Client: The target is a bacterial ferrous iron transporter FeoA-like domain-containing protein: MPITDLTHMKSGESGIVTDLRGGHGMLRRLDALGIRYGARLTKVSGQFMRGPVIVRVGTMQVAIGFGMARHVFVEIERIRAPGIDK

The starting binder is a nanobody: EVQVVESGGGLVQPGGSLRLSCAASGFSSSFIISAMAWYRQAPGNQHERVAIIFINGITVYRDSVKGRFTISRDNAKNTGYLQMNSLKSEDTAVYYCATIIRPRTGGSRPEKYWGQGTQVTVSS

Predicted structure:
Amino acid sequence: MPITDLTHMKSGESGIVTDLRGGHGMLRRLDALGIRYGARLTKVSGQFMRGPVIVRVGTMQVAIGFGMARHVFVEIERIRAPGIDK
Amino acid sequence: EVQVVESGGGLVQPGGSLRLSCAASGFSSSFIISAMAWYRQAPGNQHERVAIIFINGITVYRDSVKGRFTISRDNAKNTGYLQMNSLKSEDTAVYYCATIIRPRTGGSRPEKYWGQGTQVTVSS
Repeated sequence: MPITDLTHMKSGESGIVTDLRGGHGMLRRLDALGIRYGARLTKVSGQFMRGPVIVRVGTMQVAIGFGMARHVFVEIERIRAPGIDK
Repeated sequence: EVQVVESGGGLVQPGGSLRLSCAASGFSSSFIISAMAWYRQAPGNQHERVAIIFINGITVYRDSVKGRFTISRDNAKNTGYLQMNSLKSEDTAVYYCATIIRPRTGGSRPEKYWGQGTQVTVSS
């Protein structure tokens, strides 16, 4: 299963937050949005050009600035069990 | 070079217990393990994540193992463990450890490293 940051997730992909980078203030802001280690999220939009990243966390959709989104790393889950090589 | 080695598999009766270990080595103290995970694959099936533990101690389990399996890690030894209790025949599989490793500082993407697997067989 590949690991990527939110800016490189494809629209419709879901995954588990595996790594968060940043100072205490950034981590606190992400936590307030429900984005913490182990959180499951889904990429809602395929935004590409450094625009905000839209994700679903639980029942909420949240917009995350590109700069902050680059520091959130997710292991991508498939609807079916992933291959061992991934 | 990073190496990941699993151990602790074996043959056990239904209802029995096993403890798997996962030792990661071959990287300097300027790197950290951001997460350790256990996957399993039974013959003829696709592999599945069984449990994952993050650097802050939070754990996530597959529903079918909740309450029976416990994942843990010893950061000083770069070692993770999977305690498997109340084993069922459906738990028979090759179990693989995956370690997600990144530099302690900087923005480099985490990289995942796999062990070669350890067989767990639950048979009456």

Where do they meet?

Consultant: The nanobody's CDR loops cover the target strand carrying I16, T18 and D19. CDR2 also reaches target Y37 and G38, and CDR3 reaches M1, I3, R21, F73 and E75. The framework adds contacts with target M1, E75, E77 and I84. Numbering is sequential along each chain, with no antibody scheme. All structures and effects here are model predictions, untested by experiment.

Client: Binder R102, in CDR3, forms a salt bridge with target D19 and lies against the like-charged R21. Does R102H retain, exceed or fall short of the starting binding?

Consultant: It is predicted to fall short, so the start remains our reference, the best design so far. The mutant has no reliable pose. Histidine, shorter and mostly neutral, probably cannot maintain the salt bridge.

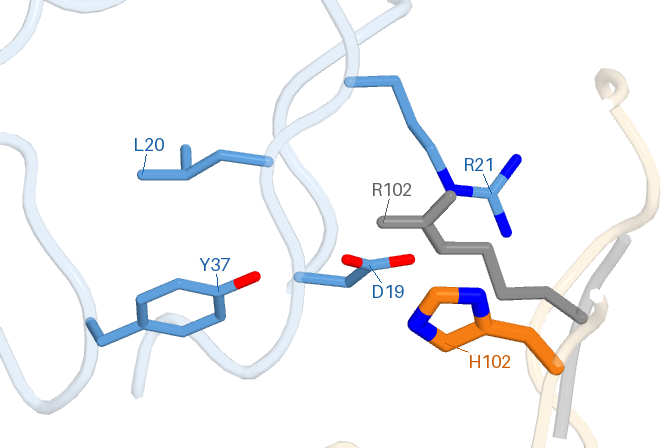
R102H near target D19 and R21, with the old side chain gray, the new one orange and target residues blue. Throughout, dashed lines are the polar contacts of just the one model drawn; the description keeps to bonds found in a majority of the models.

Client: Binder S34, in CDR1, touches target D19, and N56, in CDR2, touches target Y37. What is the binding consequence of S34F with N56L?

Consultant: Decline, by prediction. No dependable pose emerges. Both mutations replace small polar groups with hydrophobic ones, but either could be responsible.

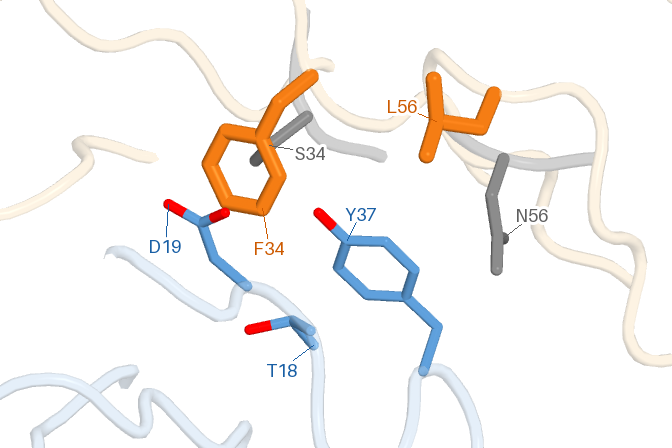
S34F and N56L beside target T18, D19 and Y37.

Client: Take S34W, again beside target D19, with S108R and R109T in CDR3. Binder S108 has a backbone hydrogen bond to target R21, and R109 rests on target F73. Is this mutant a weaker or stronger partner?

Consultant: Weaker, the model suggests. Its placement is uncertain, so contacts cannot tell us which mutation matters.

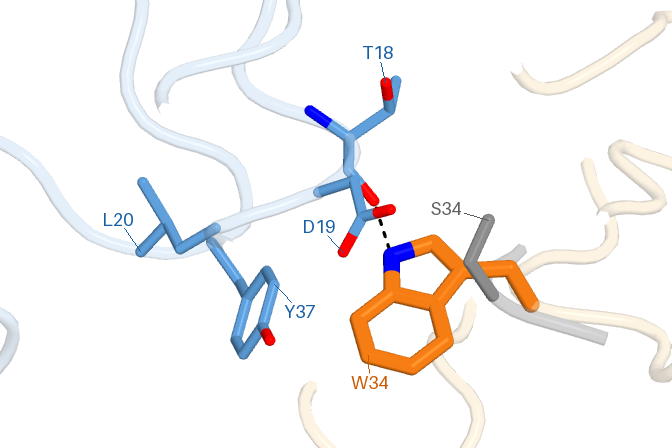
S34W among target T18, D19, L20 and Y37.

Client: Binder F54, in CDR2, covers target I16, T18, Y37 and G38. Does F54W improve complementarity when joined by R102Y and R109K, at the contacts with target D19 and F73?

Consultant: No, predicted binding worsens greatly, with no trustworthy pose. Tyrosine cannot supply the charge of R102, and tryptophan may crowd its site, but the effects are not separable.

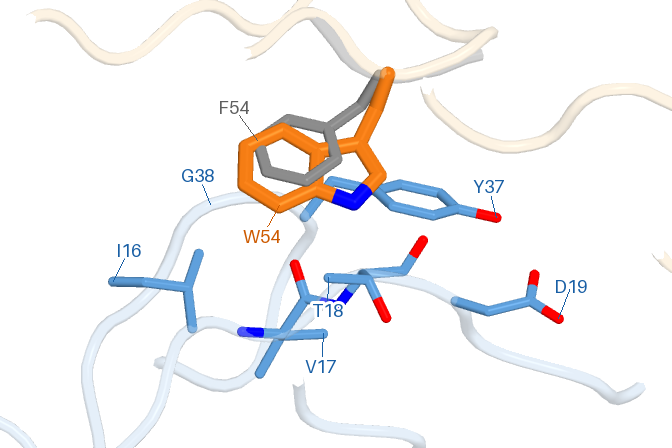
F54W, laid onto the reference pose, near target I16, T18, Y37 and G38.

Client: What does F54M alone, over that same patch around target T18 and Y37, do to complex formation?

Consultant: Complex formation is predicted to be favoured, and this mutant becomes the reference. M54 keeps the contacts with target T18 and Y37. Binder I58 now reaches Y37 too, while P110 leaves target D19. A flexible side chain may fit here more easily than a rigid ring.

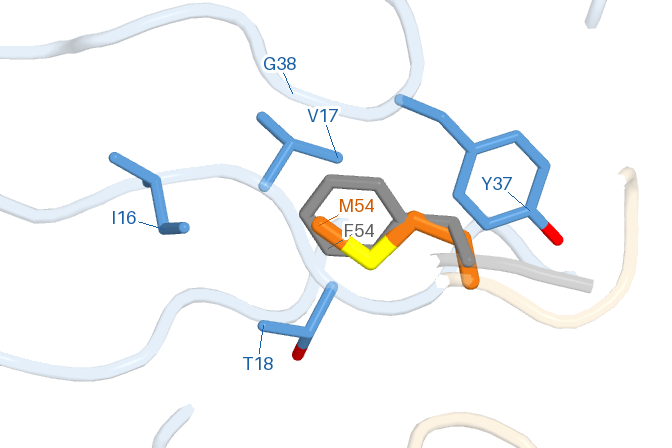
F54M beside target I16, T18, Y37 and G38.

Client: With binder M54 lying on target T18 and Y37, how does M54I look for binding?

Consultant: Promising: predicted binding improves, making this the reference. I54 only grazes the patch, and binder I55 and I58 lose target Y37. However, binder A35 meets target T18, and Y39 and R49 gain hydrogen bonds to the target backbone at I76 and E75. The benefit may come from these adjustments elsewhere.

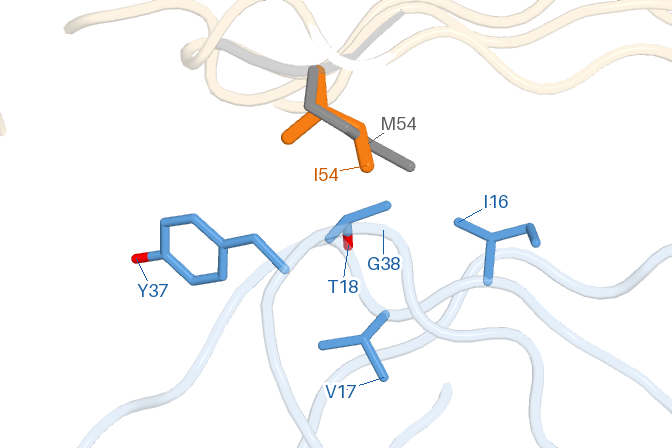
M54I, with the old binder laid onto the new pose, near target T18 and Y37.

Client: Binder I54 only skims that patch, and G107, in CDR3, hardly reaches target R21. Does I54M with G107I retain, exceed or fall short of the reference's binding?

Consultant: It exceeds it in the prediction, and both mutations carry forward. The pose shifts, the CDR2 contacts with target Y37 return, and I107 lies against target R21, R70 and H71. Only G107I distinguishes this mutant from the earlier F54M design, so it earns the credit, plausibly for adding surface where glycine offers no side chain.

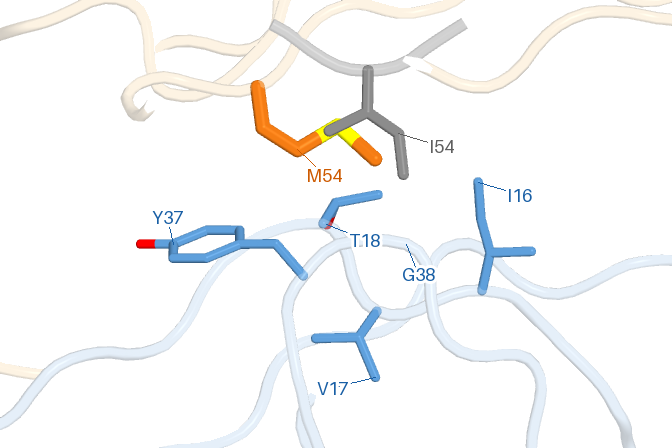
I54M beside target T18, Y37 and G38.

Client: Binder I58, in CDR2, leans on target Y37. Give me a verdict on the effect of I58L on binding.

Consultant: Decline, as modelled. Leucine still touches Y37, so the contacts do not explain the difference. The reference keeps I58.

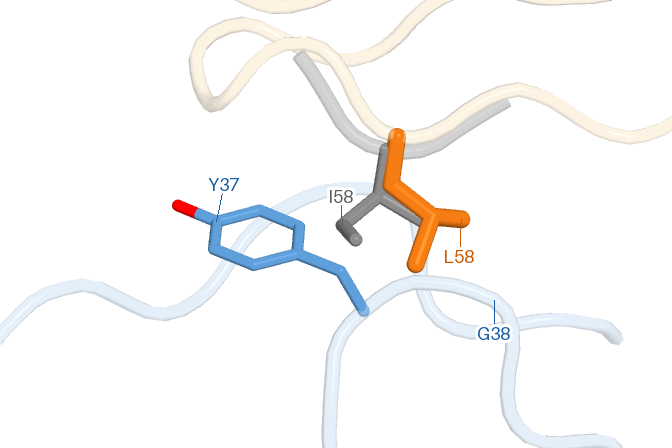
I58L next to target Y37 and G38.

Client: Binder S108 makes its backbone hydrogen bond to target R21. Is the S108T mutant a weaker or stronger partner?

Consultant: Apparently neither: predicted binding is about the same, and the reference stands. T108 keeps the bond, as one might expect when the interaction runs through the backbone.

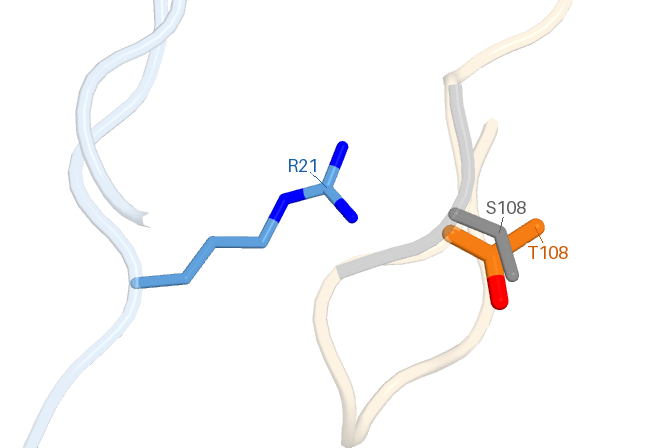
S108T next to target R21.

Client: Now S34R, S108K and K112S together. Binder S34 touches target D19, and S108 bonds to target R21. K112, in CDR3, bonds to the backbone of target M1, touches I3 and pairs with E75. Does complementarity improve?

Consultant: Yes, computed binding improves, and all three enter the reference. R34 forms a salt bridge with target D19 and a hydrogen bond to Y37, while K108 keeps the backbone bond. S112 gives up target I3 and E75 but keeps its bond to M1 and nestles against it. The pose shifts, bringing binder I52 and A98 onto M1 and Y39 onto target P2. Both the new charge pair and the closer fit around M1 could contribute, and this mutant cannot separate them.

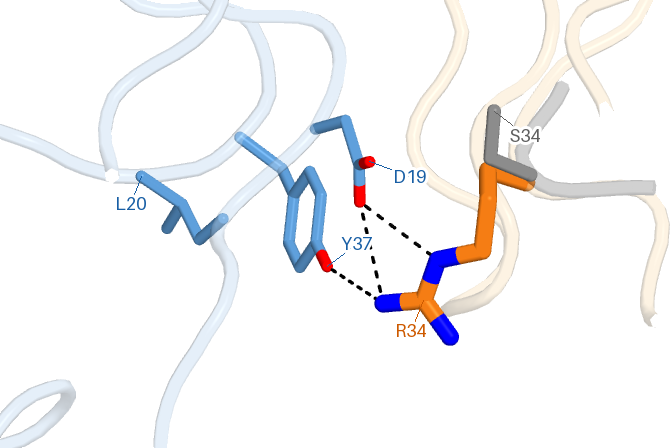
S34R beside target D19, L20 and Y37.

Client: Binder R34 now engages both target D19 and Y37. Predict the effect of R34N on complex formation.

Consultant: It is predicted to be strongly disfavoured. N34 touches target D19 and bonds to the T18 backbone, but the salt bridge and Y37 bond disappear, as do the new contacts of binder Y39, I52 and A98. Asparagine probably lacks both the charge and the reach.

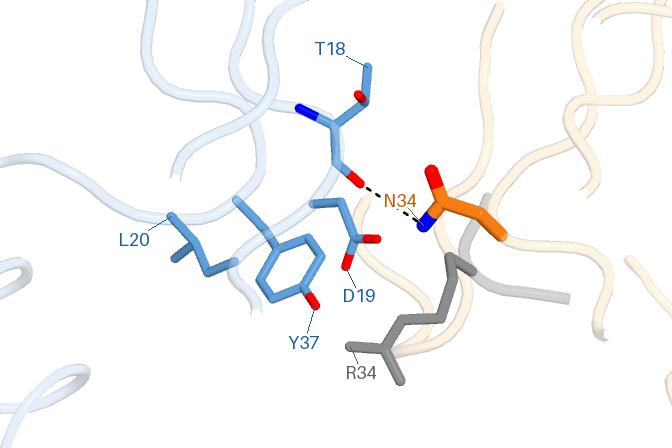
R34N among target T18, D19, L20 and Y37.

Client: Binder S112 sits against target M1 and bonds to its backbone. How does S112T look?

Consultant: Poor; modelled binding deteriorates. T112 still touches M1 but loses the hydrogen bond, and binder I52 and A98 lose M1 while Y39 loses target P2. The extra methyl group may disturb a close fit around the target's N-terminus.

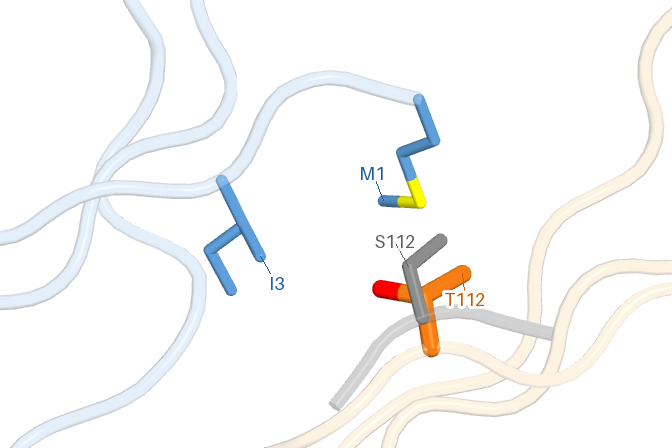
S112T beside target M1 and I3.

Client: Binder R34 and R102 both pair with target D19. R102 also bonds to the target's L20 backbone and touches R21, to which binder K108 bonds. Does a mutant with R34H, R102W and K108D match, exceed or fall short of the reference?

Consultant: It is expected to fall far short, and no convincing pose is found. Removing both positive partners of D19 is a likely cause, though no mutation is isolated.

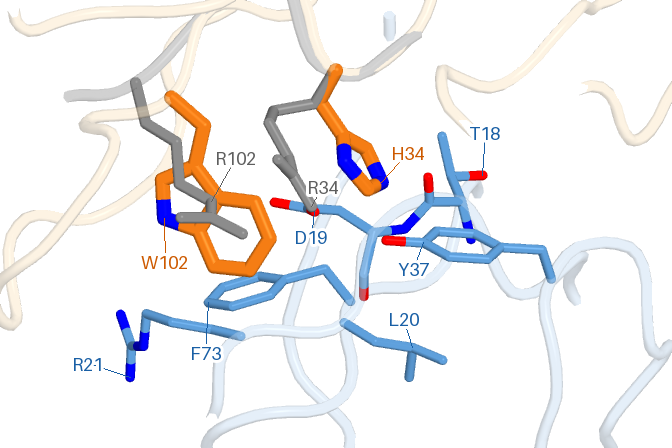
R102W and R34H, laid onto the reference pose, near target D19, R21 and Y37.

Client: And K108Q alone, at the backbone bond to target R21? A verdict on its effect on binding.

Consultant: None, or nearly none, in the prediction. Q108 only brushes R21, suggesting that this position contributes little through its side chain. The reference keeps K108.

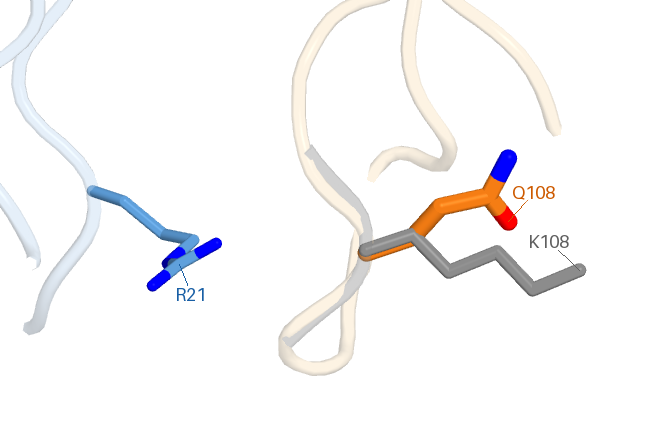
K108Q next to target R21.

Client: Binder P110, in CDR3, rests against target F73. Does P110Y make a weaker or stronger partner?

Consultant: Much weaker, it appears from the model, which cannot place the mutant with confidence. Proline may hold the loop in shape, or tyrosine may simply be too large for the space.

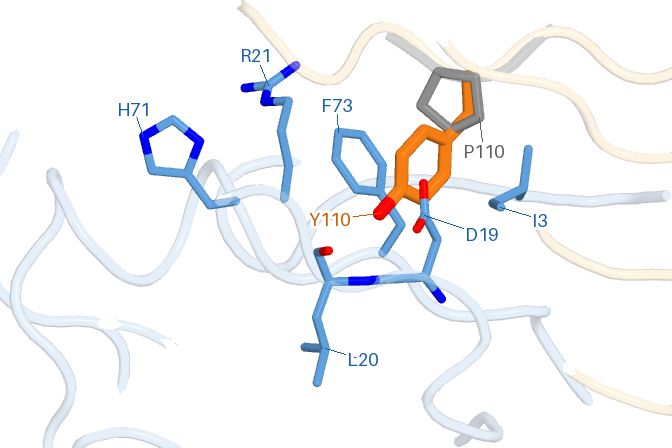
P110Y, laid onto the reference pose, near target I3, D19 and F73.

Client: Binder R34 bonds to target D19 and Y37, A35 lightly touches target M1 and T18, and M54 lies on target T18 and Y37. Do R34S, A35S and M54F together improve complementarity?

Consultant: No, predicted binding worsens sharply. Both serines make only glancing contact, while F54 covers target T18, Y37 and G38. The lost salt bridge and the returning ring are both plausible causes, and the part played by A35S is unknown.

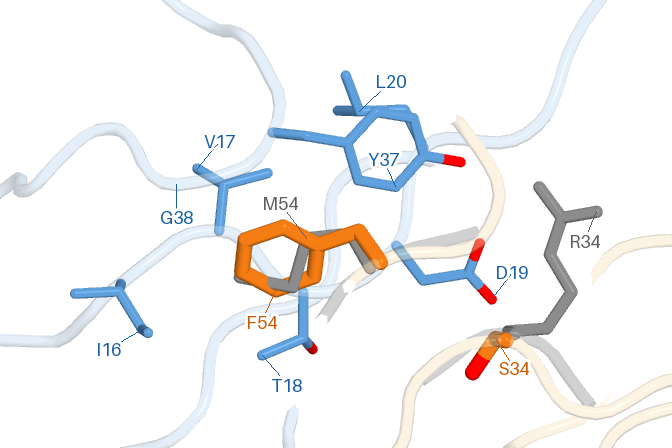
M54F and R34S near target T18, D19, Y37 and G38.

Client: What about complex formation with R34V alone, replacing that same partner of target D19 and Y37?

Consultant: It is predicted to be heavily disfavoured. V34 still touches D19, but it can form neither the salt bridge nor the hydrogen bond, and several contacts with target M1 and P2 vanish. Merely touching the aspartate seems insufficient.

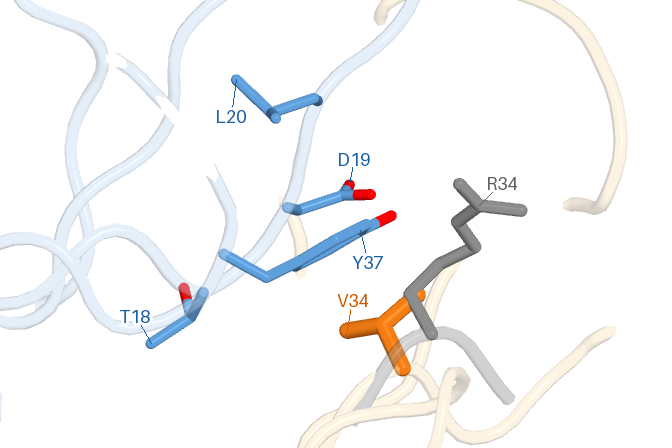
R34V among target T18, D19, L20 and Y37.

Client: How does R34K look at that contact with target D19 and Y37?

Consultant: Poor; computed binding deteriorates, though less than with asparagine or valine. K34 keeps both the salt bridge and the Y37 bond, while binder R102 loses its bond to the target's L20 backbone. Charge probably provides part of the benefit, and arginine's broad guanidinium group may offer better geometry.

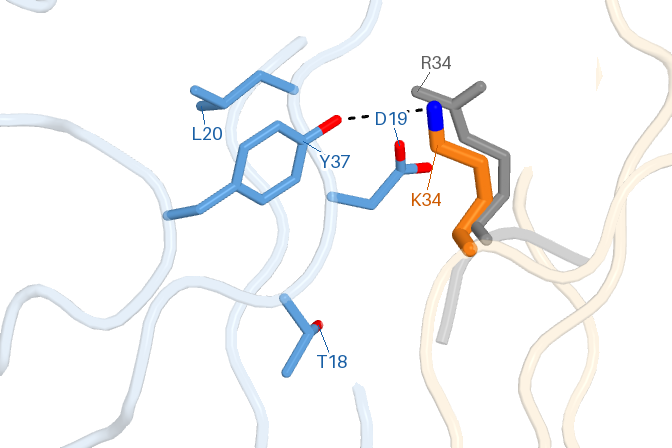
R34K among target T18, D19, L20 and Y37.

Client: Binder I52, in CDR2, contacts target M1 and T18. Does I52S retain, exceed or fall short of the reference's binding?

Consultant: It falls short, by prediction. S52 hydrogen-bonds to target E75, but the pose shifts, binder Y39 and R49 lose their hydrogen bond and salt bridge to E75, and M54 leaves target Y37. New bonds to the target backbone at I76 and I79 apparently do not make up for these losses and the missing hydrophobic contact.

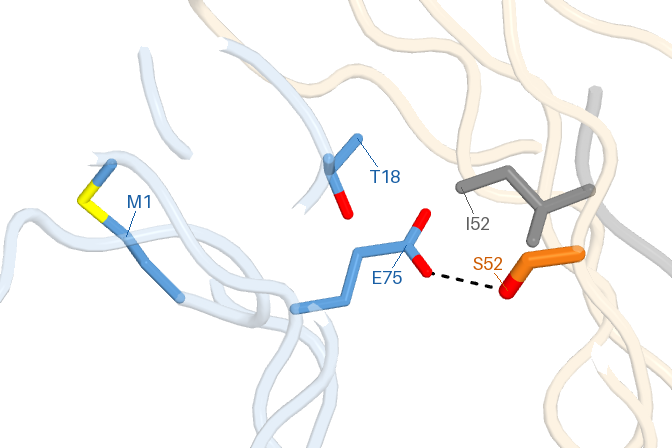
I52S near target M1, T18 and E75.

Client: Which design comes out best overall?

Consultant: The one carrying S34R, F54M, G107I, S108K and K112S. It is predicted to bind far better than the start, with a confidently modelled interface: EVQVVESGGGLVQPGGSLRLSCAASGFSSSFIIRAMAWYRQAPGNQHERVAIIMINGITVYRDSVKGRFTISRDNAKNTGYLQMNSLKSEDTAVYYCATIIRPRTGIKRPESYWGQGTQVTVSS

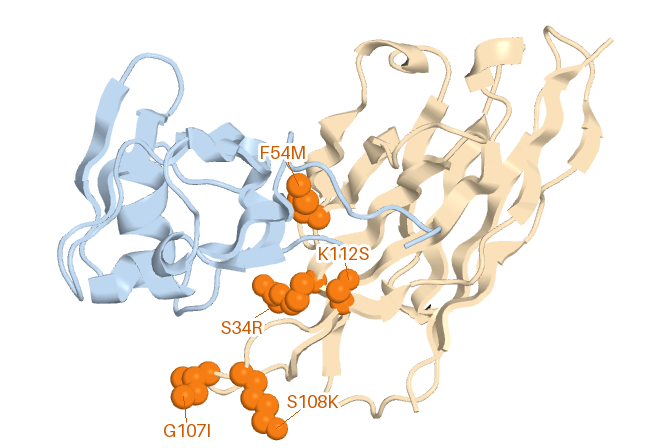
The final complex, with the target pale blue, the binder pale orange and side chains that differ from the start as orange spheres.

Client: So what does this target want from a binder?

Consultant: The predictions favour two arginines, at binder positions 34 and 102, around target D19, with R34 also bonding to Y37. Over target T18 and Y37 they favour nonaromatic hydrophobic side chains: isoleucine at 52 and 58, and methionine or isoleucine at 54. Target M1 is best surrounded by binder Y39, I52, A98, I100 and W114, with a small serine at 112 bonding to its backbone. Framework Y39 and R49 hold target E75.

In CDR3, they favour P110 against target F73 and isoleucine over glycine at 107, although the final pose shows I107 mainly making a backbone bond to target R21. Position 108 accepts several polar side chains.

The predictions argue against short neutral residues at 34, histidine at 102, a ring at 54, tyrosine at 110 and serine at 52. Even the conservative R34K, I58L and S112T reduce predicted binding, so shape appears to matter alongside charge and polarity.